Target, the transcriptional regulator PrtN from Gammaproteobacteria: MPRQETVELVYRIFGDVLVPLEQVRERWFRNLNKENFSKALACGRIALPVTTLDDSHKAMQFVALDHLAAYVDQRANQAG

Starting nanobody, numbered sequentially rather than by an antibody scheme: QVQLVESGGGLVQAGGSLRLSCGASGTTSGIFYTGWYRQASGKQRELVASIFSDGVTLYADSVKGRFTISRDNAKNTVYLQMNSLKPEDTAVYYCKALRQVRRIVTQYWGQGTQVTVSS

Predicted complex (target, then binder):
Amino acid sequence: MPRQETVELVYRIFGDVLVPLEQVRERWFRNLNKENFSKALACGRIALPVTTLDDSHKAMQFVALDHLAAYVDQRANQAG
Amino acid sequence: QVQLVESGGGLVQAGGSLRLSCGASGTTSGIFYTGWYRQASGKQRELVASIFSDGVTLYADSVKGRFTISRDNAKNTVYLQMNSLKPEDTAVYYCKALRQVRRIVTQYWGQGTQVTVSS
């Protein structure tokens, strides 16, 4: 379970409880273009569960806020 | 399908308290998020408080320390305890749930309950 402070911080950054995946890339992974970001998610190098609102091939992808906060806490622990 | 029914709204004096309930019925497995939102007349709907299935909570700055969200899984009900109410808390309060089945998330809203705080 992520720290409450991290949840609040991430919410201030993104402003939503379902965050479009492209916003996550733009703010936290700008060093990766869309293709390389997608590959990193697919191979598990970036451990973020991704969800959609429908089954469409072109459906917009999202990350839930609690998963973003957990990712941040996990990275902080690895650095510490 | 999920149906959400809000209750507990009403008229209260400034400084008073109310407890809102959001009861969920239907196919409730997979609900991972329940949030309270409010909309004052002429304003946009805003997040007030929310709770994820893992227990993570989130509060708007304007309600921190005064409102508490909690969940009773046995009753499929999420509560919003509102203390130290102010006239600016006057709004229609809506319950929202997010339900995930596999990778698809579906959003559900209740019909709303009016909260009016008089000075």
């Amino acid at each position: 379970m992520p720290r409450q402070e991290t949840v609040e911080l991430v919410y201030r950054i993104f402003g939503d409880v379902l965050v479009p995946l492209e916003q996550v890339r733009e703010r936290w992974f700008r060093n990766l273009n869309k293709e390389n970001f997608s590959k990193a998610l697919a191979c598990g190098r970036i451990a973020l569960p991704v969800t959609t609102l429908d089954d469409s091939h072109k459906a917009m992808q999202f990350v839930a806020l609690d998963h973003l906060a957990a990712y941040v806490d996990q990275r902080a622990n690895q650095a510490g | 399908q999920v149906q959400l029914v809000e209750s507990g709204g009403g008229l209260v004096q400034a400084g008073g308290s109310l407890r809102l309930s959001c009861g969920a019925s239907g196919t409730t497995s997979g609900i991972f998020y329940t949030g309270w939102y409010r909309q004052a007349s002429g304003k946009q709907r805003e997040l007030v408080a929310s709770i994820f299935s893992d227990g993570v909570t989130l509060y708007a700055d304007s309600v921190k320390g005064r409102f508490t969200i909690s969940r009773d899984n046995a009753k499929n009900t999420v509560y919003l305890q509102m203390n130290s109410l102010k006239p600016e808390d006057t709004a229609v309060y809506y319950c929202k749930a997010l339900r995930q089945v596999r990778r698809i998330v579906t959003q559900y809203w209740g019909q709303g309950t009016q909260v009016t705080v008089s000075s």

Nothing here was measured: every structure and every effect on binding is a computed prediction.

## Mutant 1: L58R

L58, in the binder's CDR2, rests against the target's helical residues E8 and Y11. Versus the starting design, the first incumbent, L58R is predicted to be a far weaker binder. No reliable bound arrangement emerges. Arginine could in principle pair with E8, but the site seems to need leucine's compact hydrocarbon more.

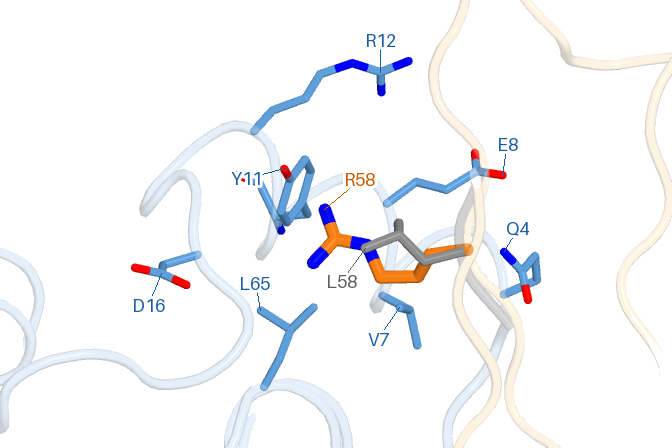
L58R overlaid on the earlier pose near target E8 and Y11, with the old side chain gray, the new one orange and target residues blue. Dashes in these pictures mark polar contacts in a single prediction; only those that persist from model to model count as bonds in the text.

## Mutant 2: G55R/L58F

Binder G55 grazes the target's M1, while L58 lies on E8 and Y11. Predicted binding with G55R/L58F worsens sharply. The complex cannot be placed with confidence. Both replacements add bulk, but this mutant cannot separate their effects.

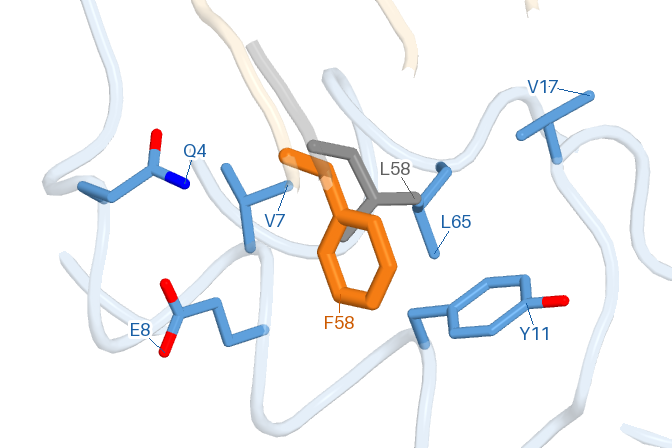
L58F beside target V7, E8 and Y11.

## Mutant 3: F52H

F52, also in CDR2, packs against the target's V17 and D66. As far as modelled binding goes, F52H is highly detrimental. The mutant finds no convincing pose. Histidine keeps a flat ring, but one probably too small and polar to cover V17 well.

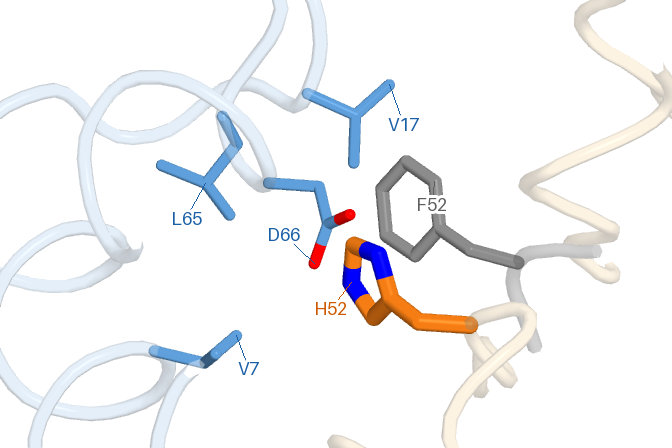
F52H near target V17, L65 and D66.

## Mutant 4: F52I

Here isoleucine replaces the same ring over target V17 and D66. The predicted interface after F52I is much less stable. Docking is again uncertain. Hydrophobicity alone appears insufficient, as a short, branched side chain lacks phenylalanine's reach and broad face.

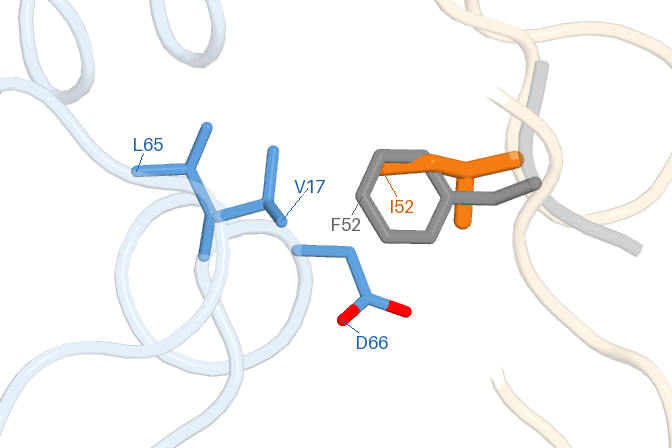
F52I beside target V17, L65 and D66.

## Mutant 5: F52K

Lysine brings a positive charge to the place where F52 meets target V17 and the acidic D66. Versus the incumbent, F52K is expected to be the weaker binder, though the drop is smaller than with histidine or isoleucine. Its pose is also unresolved, so partial compensation by attraction to D66 is only a conjecture.

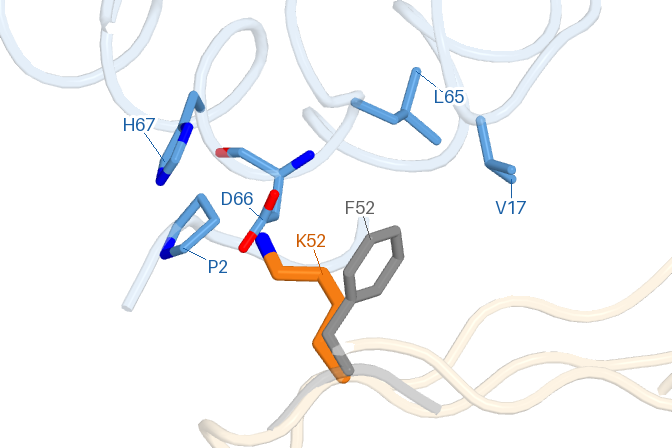
F52K overlaid on the earlier pose near target V17 and D66.

## Mutant 6: T57I

T57, in CDR2, hydrogen-bonds through its backbone to the target's Q4. Computed binding with T57I improves, and this mutant becomes the incumbent. I57 keeps the same bond and adds no contact, leaving the gain unexplained. Isoleucine, branched like threonine, may favor the local backbone shape.

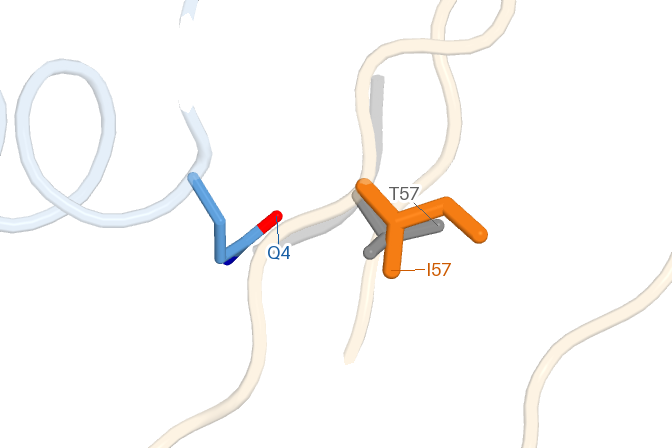
T57I next to target Q4.

## Mutant 7: L58F

In the incumbent, which carries T57I, L58 touches target V7 as well as E8 and Y11. For predicted binding, L58F alone is severely detrimental. No dependable pose remains, so this replacement could suffice to explain mutant 2. With arginine also disfavored, the helix surface seems to select for leucine's size and shape.

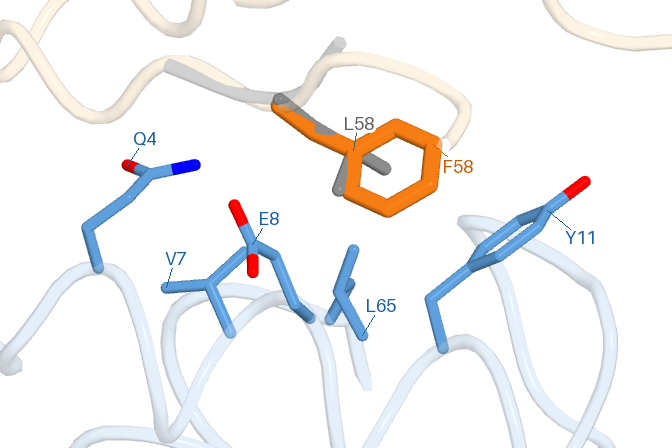
L58F against target V7, E8 and Y11.

## Mutant 8: D54T

The binder's D54, in CDR2, sits close to the like-charged target D66. The modelled interface after D54T is plausibly as stable as before, and the incumbent stays. T54 only brushes target M1 and D66, and binder V56 loses its contact with D66. Either the repulsion costs little or lost packing offsets its relief.

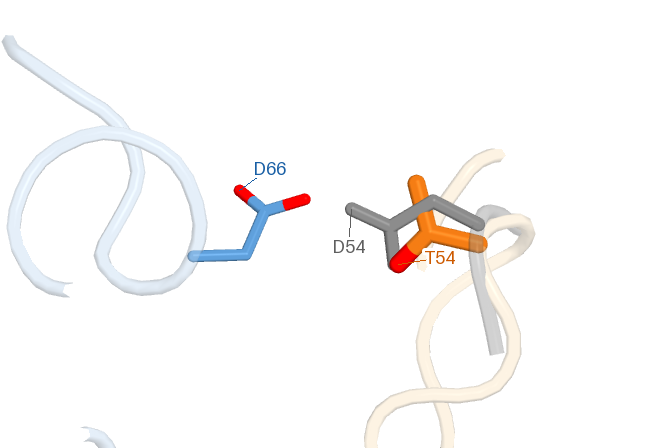
D54T near target D66.

## Mutant 9: D54Y

Tyrosine now replaces the binder aspartate facing target D66. Versus the incumbent, D54Y is predicted to be an equally good binder, and it is not retained. Y54 lies against target M1. Binder F52 trades target V17 for L65, while V56 gains Q4 but loses P2 and D66. Contacts appear to be redistributed without net benefit.

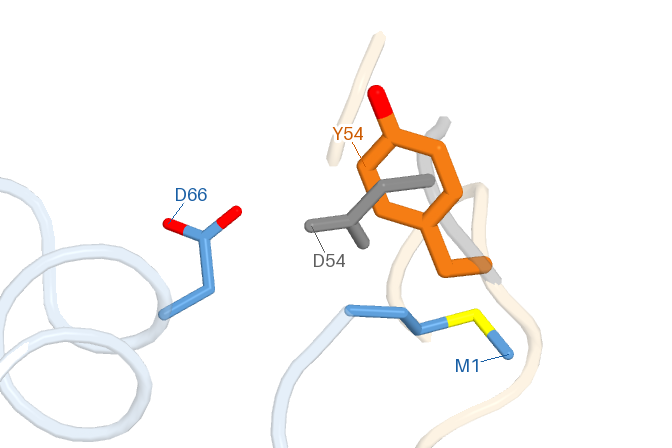
D54Y with target M1 and D66.

## Mutant 10: F32S/V56R

F32, in CDR1, skims the target's A64, while V56, in CDR2, nestles among M1, P2, V7 and D66. Modelled binding with F32S/V56R worsens greatly. S32 makes no lasting contact. R56 hydrogen-bonds to the target's D66 backbone but gives up M1, and binder F52 shifts from V17 to L65. Charge may suit this largely nonpolar patch poorly, or F32 may support the binder's loops; neither replacement is isolated.

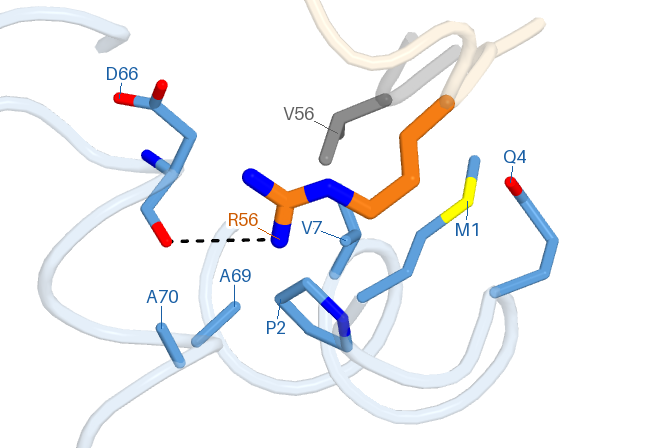
V56R among target M1, P2, V7 and D66.

## Mutant 11: F52R/V105W

Binder F52 covers target V17 and D66. V105, in CDR3, touches target L18 and T51 and pairs backbones with T52. As far as predicted binding goes, F52R/V105W is detrimental.

R52 forms a salt bridge with D66, W105 adds a backbone bond to target D54, and binder Y33 and Y37 hydrogen-bond to D66 and D16, respectively. However, position 52 leaves V17, and binder V56 leaves P2 and V7. The new polar bonds plausibly fail to repay lost nonpolar packing, although either replacement could be responsible.

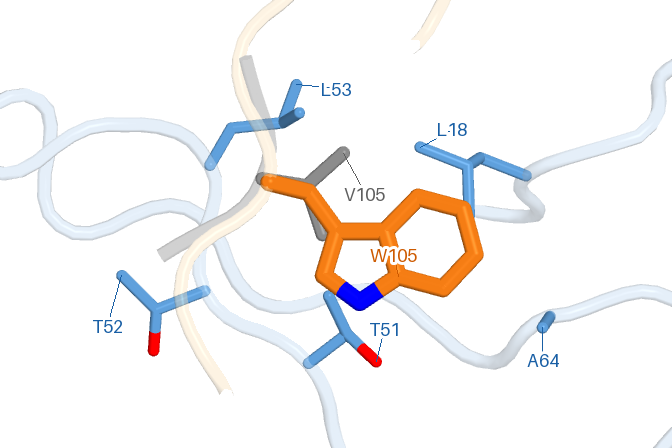
V105W near target L18, T51 and T52.

## Mutant 12: V105T

Threonine puts a hydroxyl in place of one methyl of V105, which contacts target L18, T51 and T52. The computed interface after V105T is more stable, so it joins T57I in the incumbent. T105 keeps the backbone pairing with T52, hydrogen-bonds to T51 and takes over contact with L53 from binder I104. Binder R103 also gains a backbone bond to T51. Threonine probably works by offering T51 a polar partner with almost no change in shape.

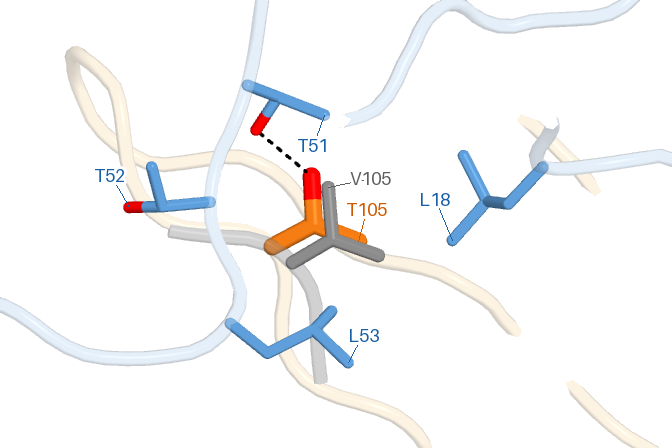
V105T beside target T51, T52 and L53.

## Mutant 13: Y33R

Y33, in CDR1, leans on the target's V17. Versus the incumbent, Y33R is expected to be a much weaker binder. No credible bound position is found. Despite the acidic target D16 next door, an aromatic face against V17 seems more valuable than a positive charge.

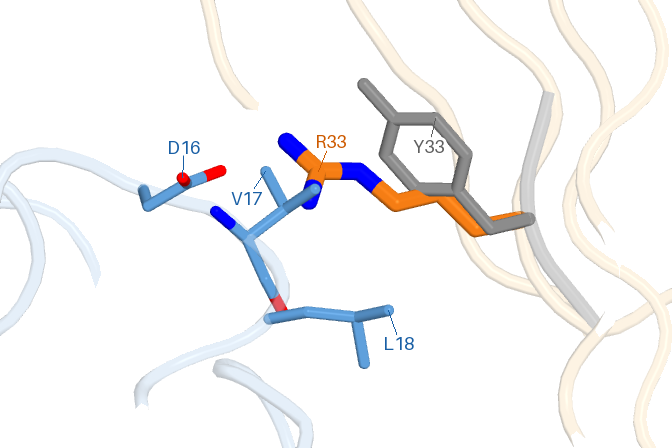
Y33R overlaid on the earlier pose near target D16, V17 and L18.

## Mutant 14: L98I/R103S

In CDR3, L98 touches the target's L18, and R103 uses its backbone to bond with T51 and T52. Predicted binding with L98I/R103S worsens steeply. Both positions keep these contacts. Binder T105 and T106 gain hydrogen bonds to target D54 and Q107 reaches L53, while I104 loses D55. The contacts do not account for so large a drop.

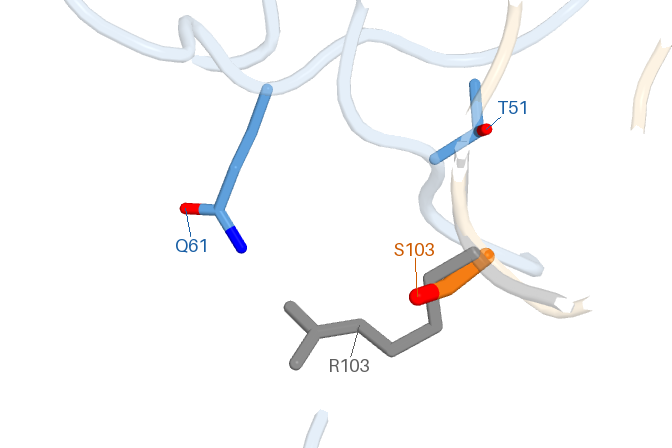
R103S near target T51 and Q61.

## Mutant 15: G55H

G55, in CDR2, makes only glancing contact with target M1. For computed binding, G55H is detrimental. Histidine engages M1 no better, and binder D54 loses its packing against target D66. The loop may rely on backbone angles that glycine adopts most easily.

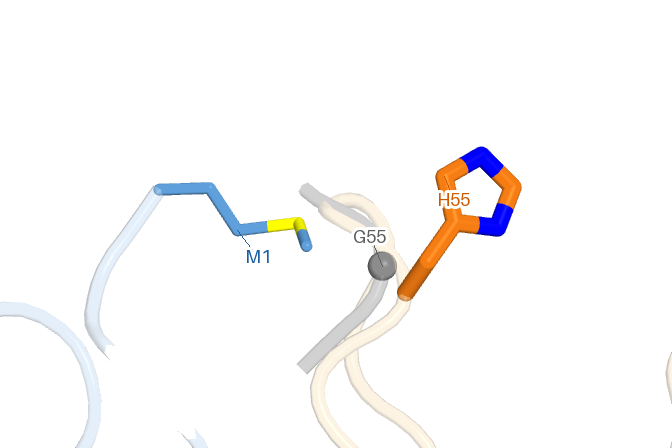
G55H next to target M1.

## Mutant 16: R103D

This replacement reverses the charge of R103, whose backbone holds target T51 and T52. The predicted interface after R103D is about as stable as before, and arginine is kept. The backbone bonds persist. Binder I104 exchanges target D55 for T52, and T105 and T106 bond to target D54. The side chain at 103 seems to matter little, which points to L98I in mutant 14 without proving it responsible.

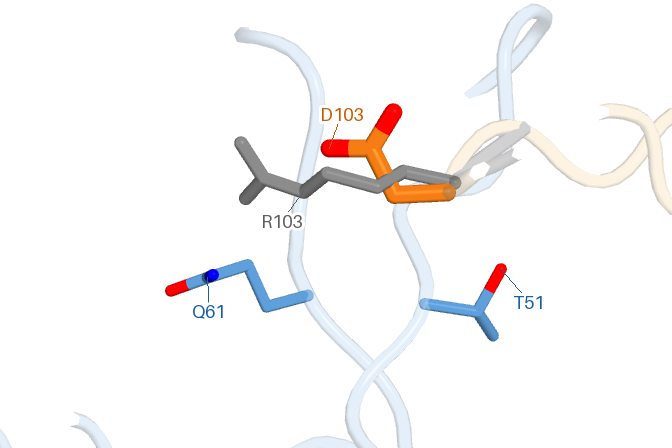
R103D near target T51 and Q61.

## Mutant 17: D54E/V56W

Binder D54 lies against the like-charged target D66, and V56 touches M1, P2, V7 and D66. Versus the incumbent, D54E/V56W is predicted to be the stronger binder, and both replacements are carried forward.

W56 keeps all of valine's partners, adds Q4 and hydrogen-bonds to the P2 backbone, while E54 remains near D66. Binder F52, L98 and T105 gain target L65, V17 and L18, respectively, although T105 loses L53 and binder K64 loses a salt bridge to E8. Tryptophan's broad ring and NH donor are the likelier source of the gain, given the earlier neutral changes at 54, but neither replacement is tested alone.

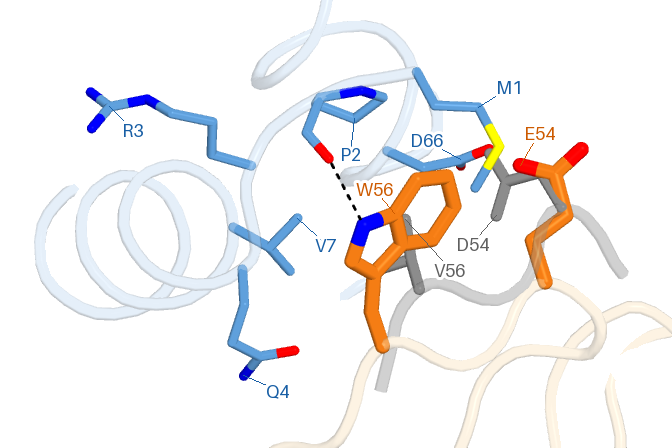
V56W and D54E with target M1, P2, Q4, V7 and D66.

## Mutant 18: I104G

I104, in CDR3, rests on the target's loop residues D54 and D55. Expected binding with I104G worsens, so the incumbent stands. G104 merely grazes target T51 and T52. Binder T105 trades L18 for L53 and, with T106, bonds to target D54, but R103 loses its backbone pairing with T52. Removing the side chain probably costs packing and loosens the loop.

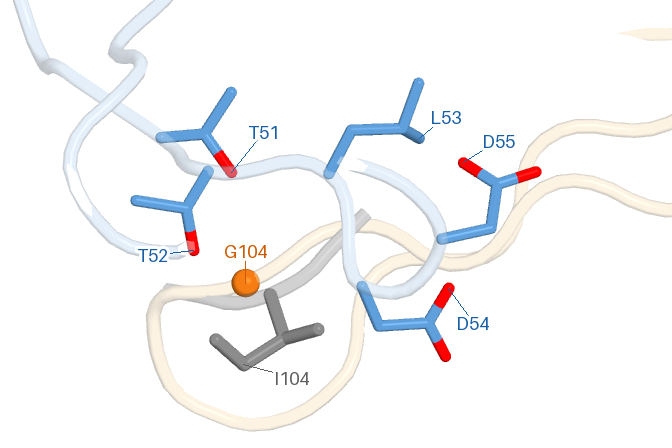
I104G along target T51 to D55.

## What the predictions favor

The best design is mutant 17, carrying D54E/V56W/T57I/V105T. It has a confidently modelled interface and is predicted to bind far better than the start.

Final sequence: QVQLVESGGGLVQAGGSLRLSCGASGTTSGIFYTGWYRQASGKQRELVASIFSEGWILYADSVKGRFTISRDNAKNTVYLQMNSLKPEDTAVYYCKALRQVRRITTQYWGQGTQVTVSS

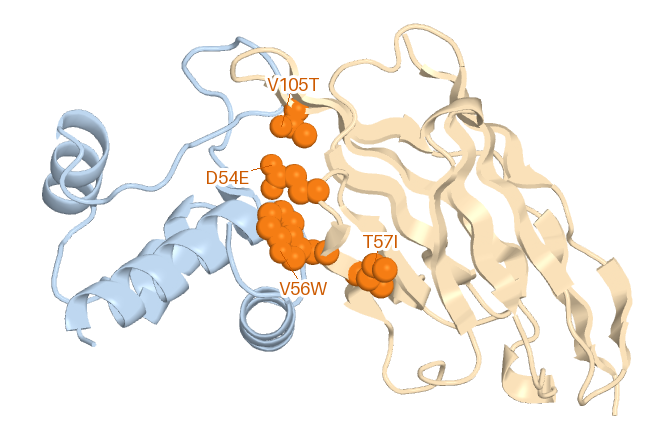
The final complex, with the target pale blue, the binder pale orange and side chains that differ from the start as orange spheres.

The predictions favor close-fitting, mostly nonpolar side chains: aromatic Y33 and F52 over target V17, leucine at 58 against the helix bearing V7, E8 and Y11, and probably tryptophan at 56 along the target's N-terminus. Isoleucine is preferred to threonine at 57, and glycine to histidine at 55. Binder L47 on Y11 and the salt bridge from binder D61 to R12 also line the interface, but are untested.

In CDR3, they favor backbone pairing with target T52, a small hydroxyl side chain at 105 for T51, isoleucine over glycine at 104, and probably leucine at 98 against V17 and L18. Binder positions 54 and 103 appear tolerant. The main things to avoid are reshaping the side chains at 52 and 58 and trading hydrophobic packing for positive charge, even where an acidic target residue lies nearby.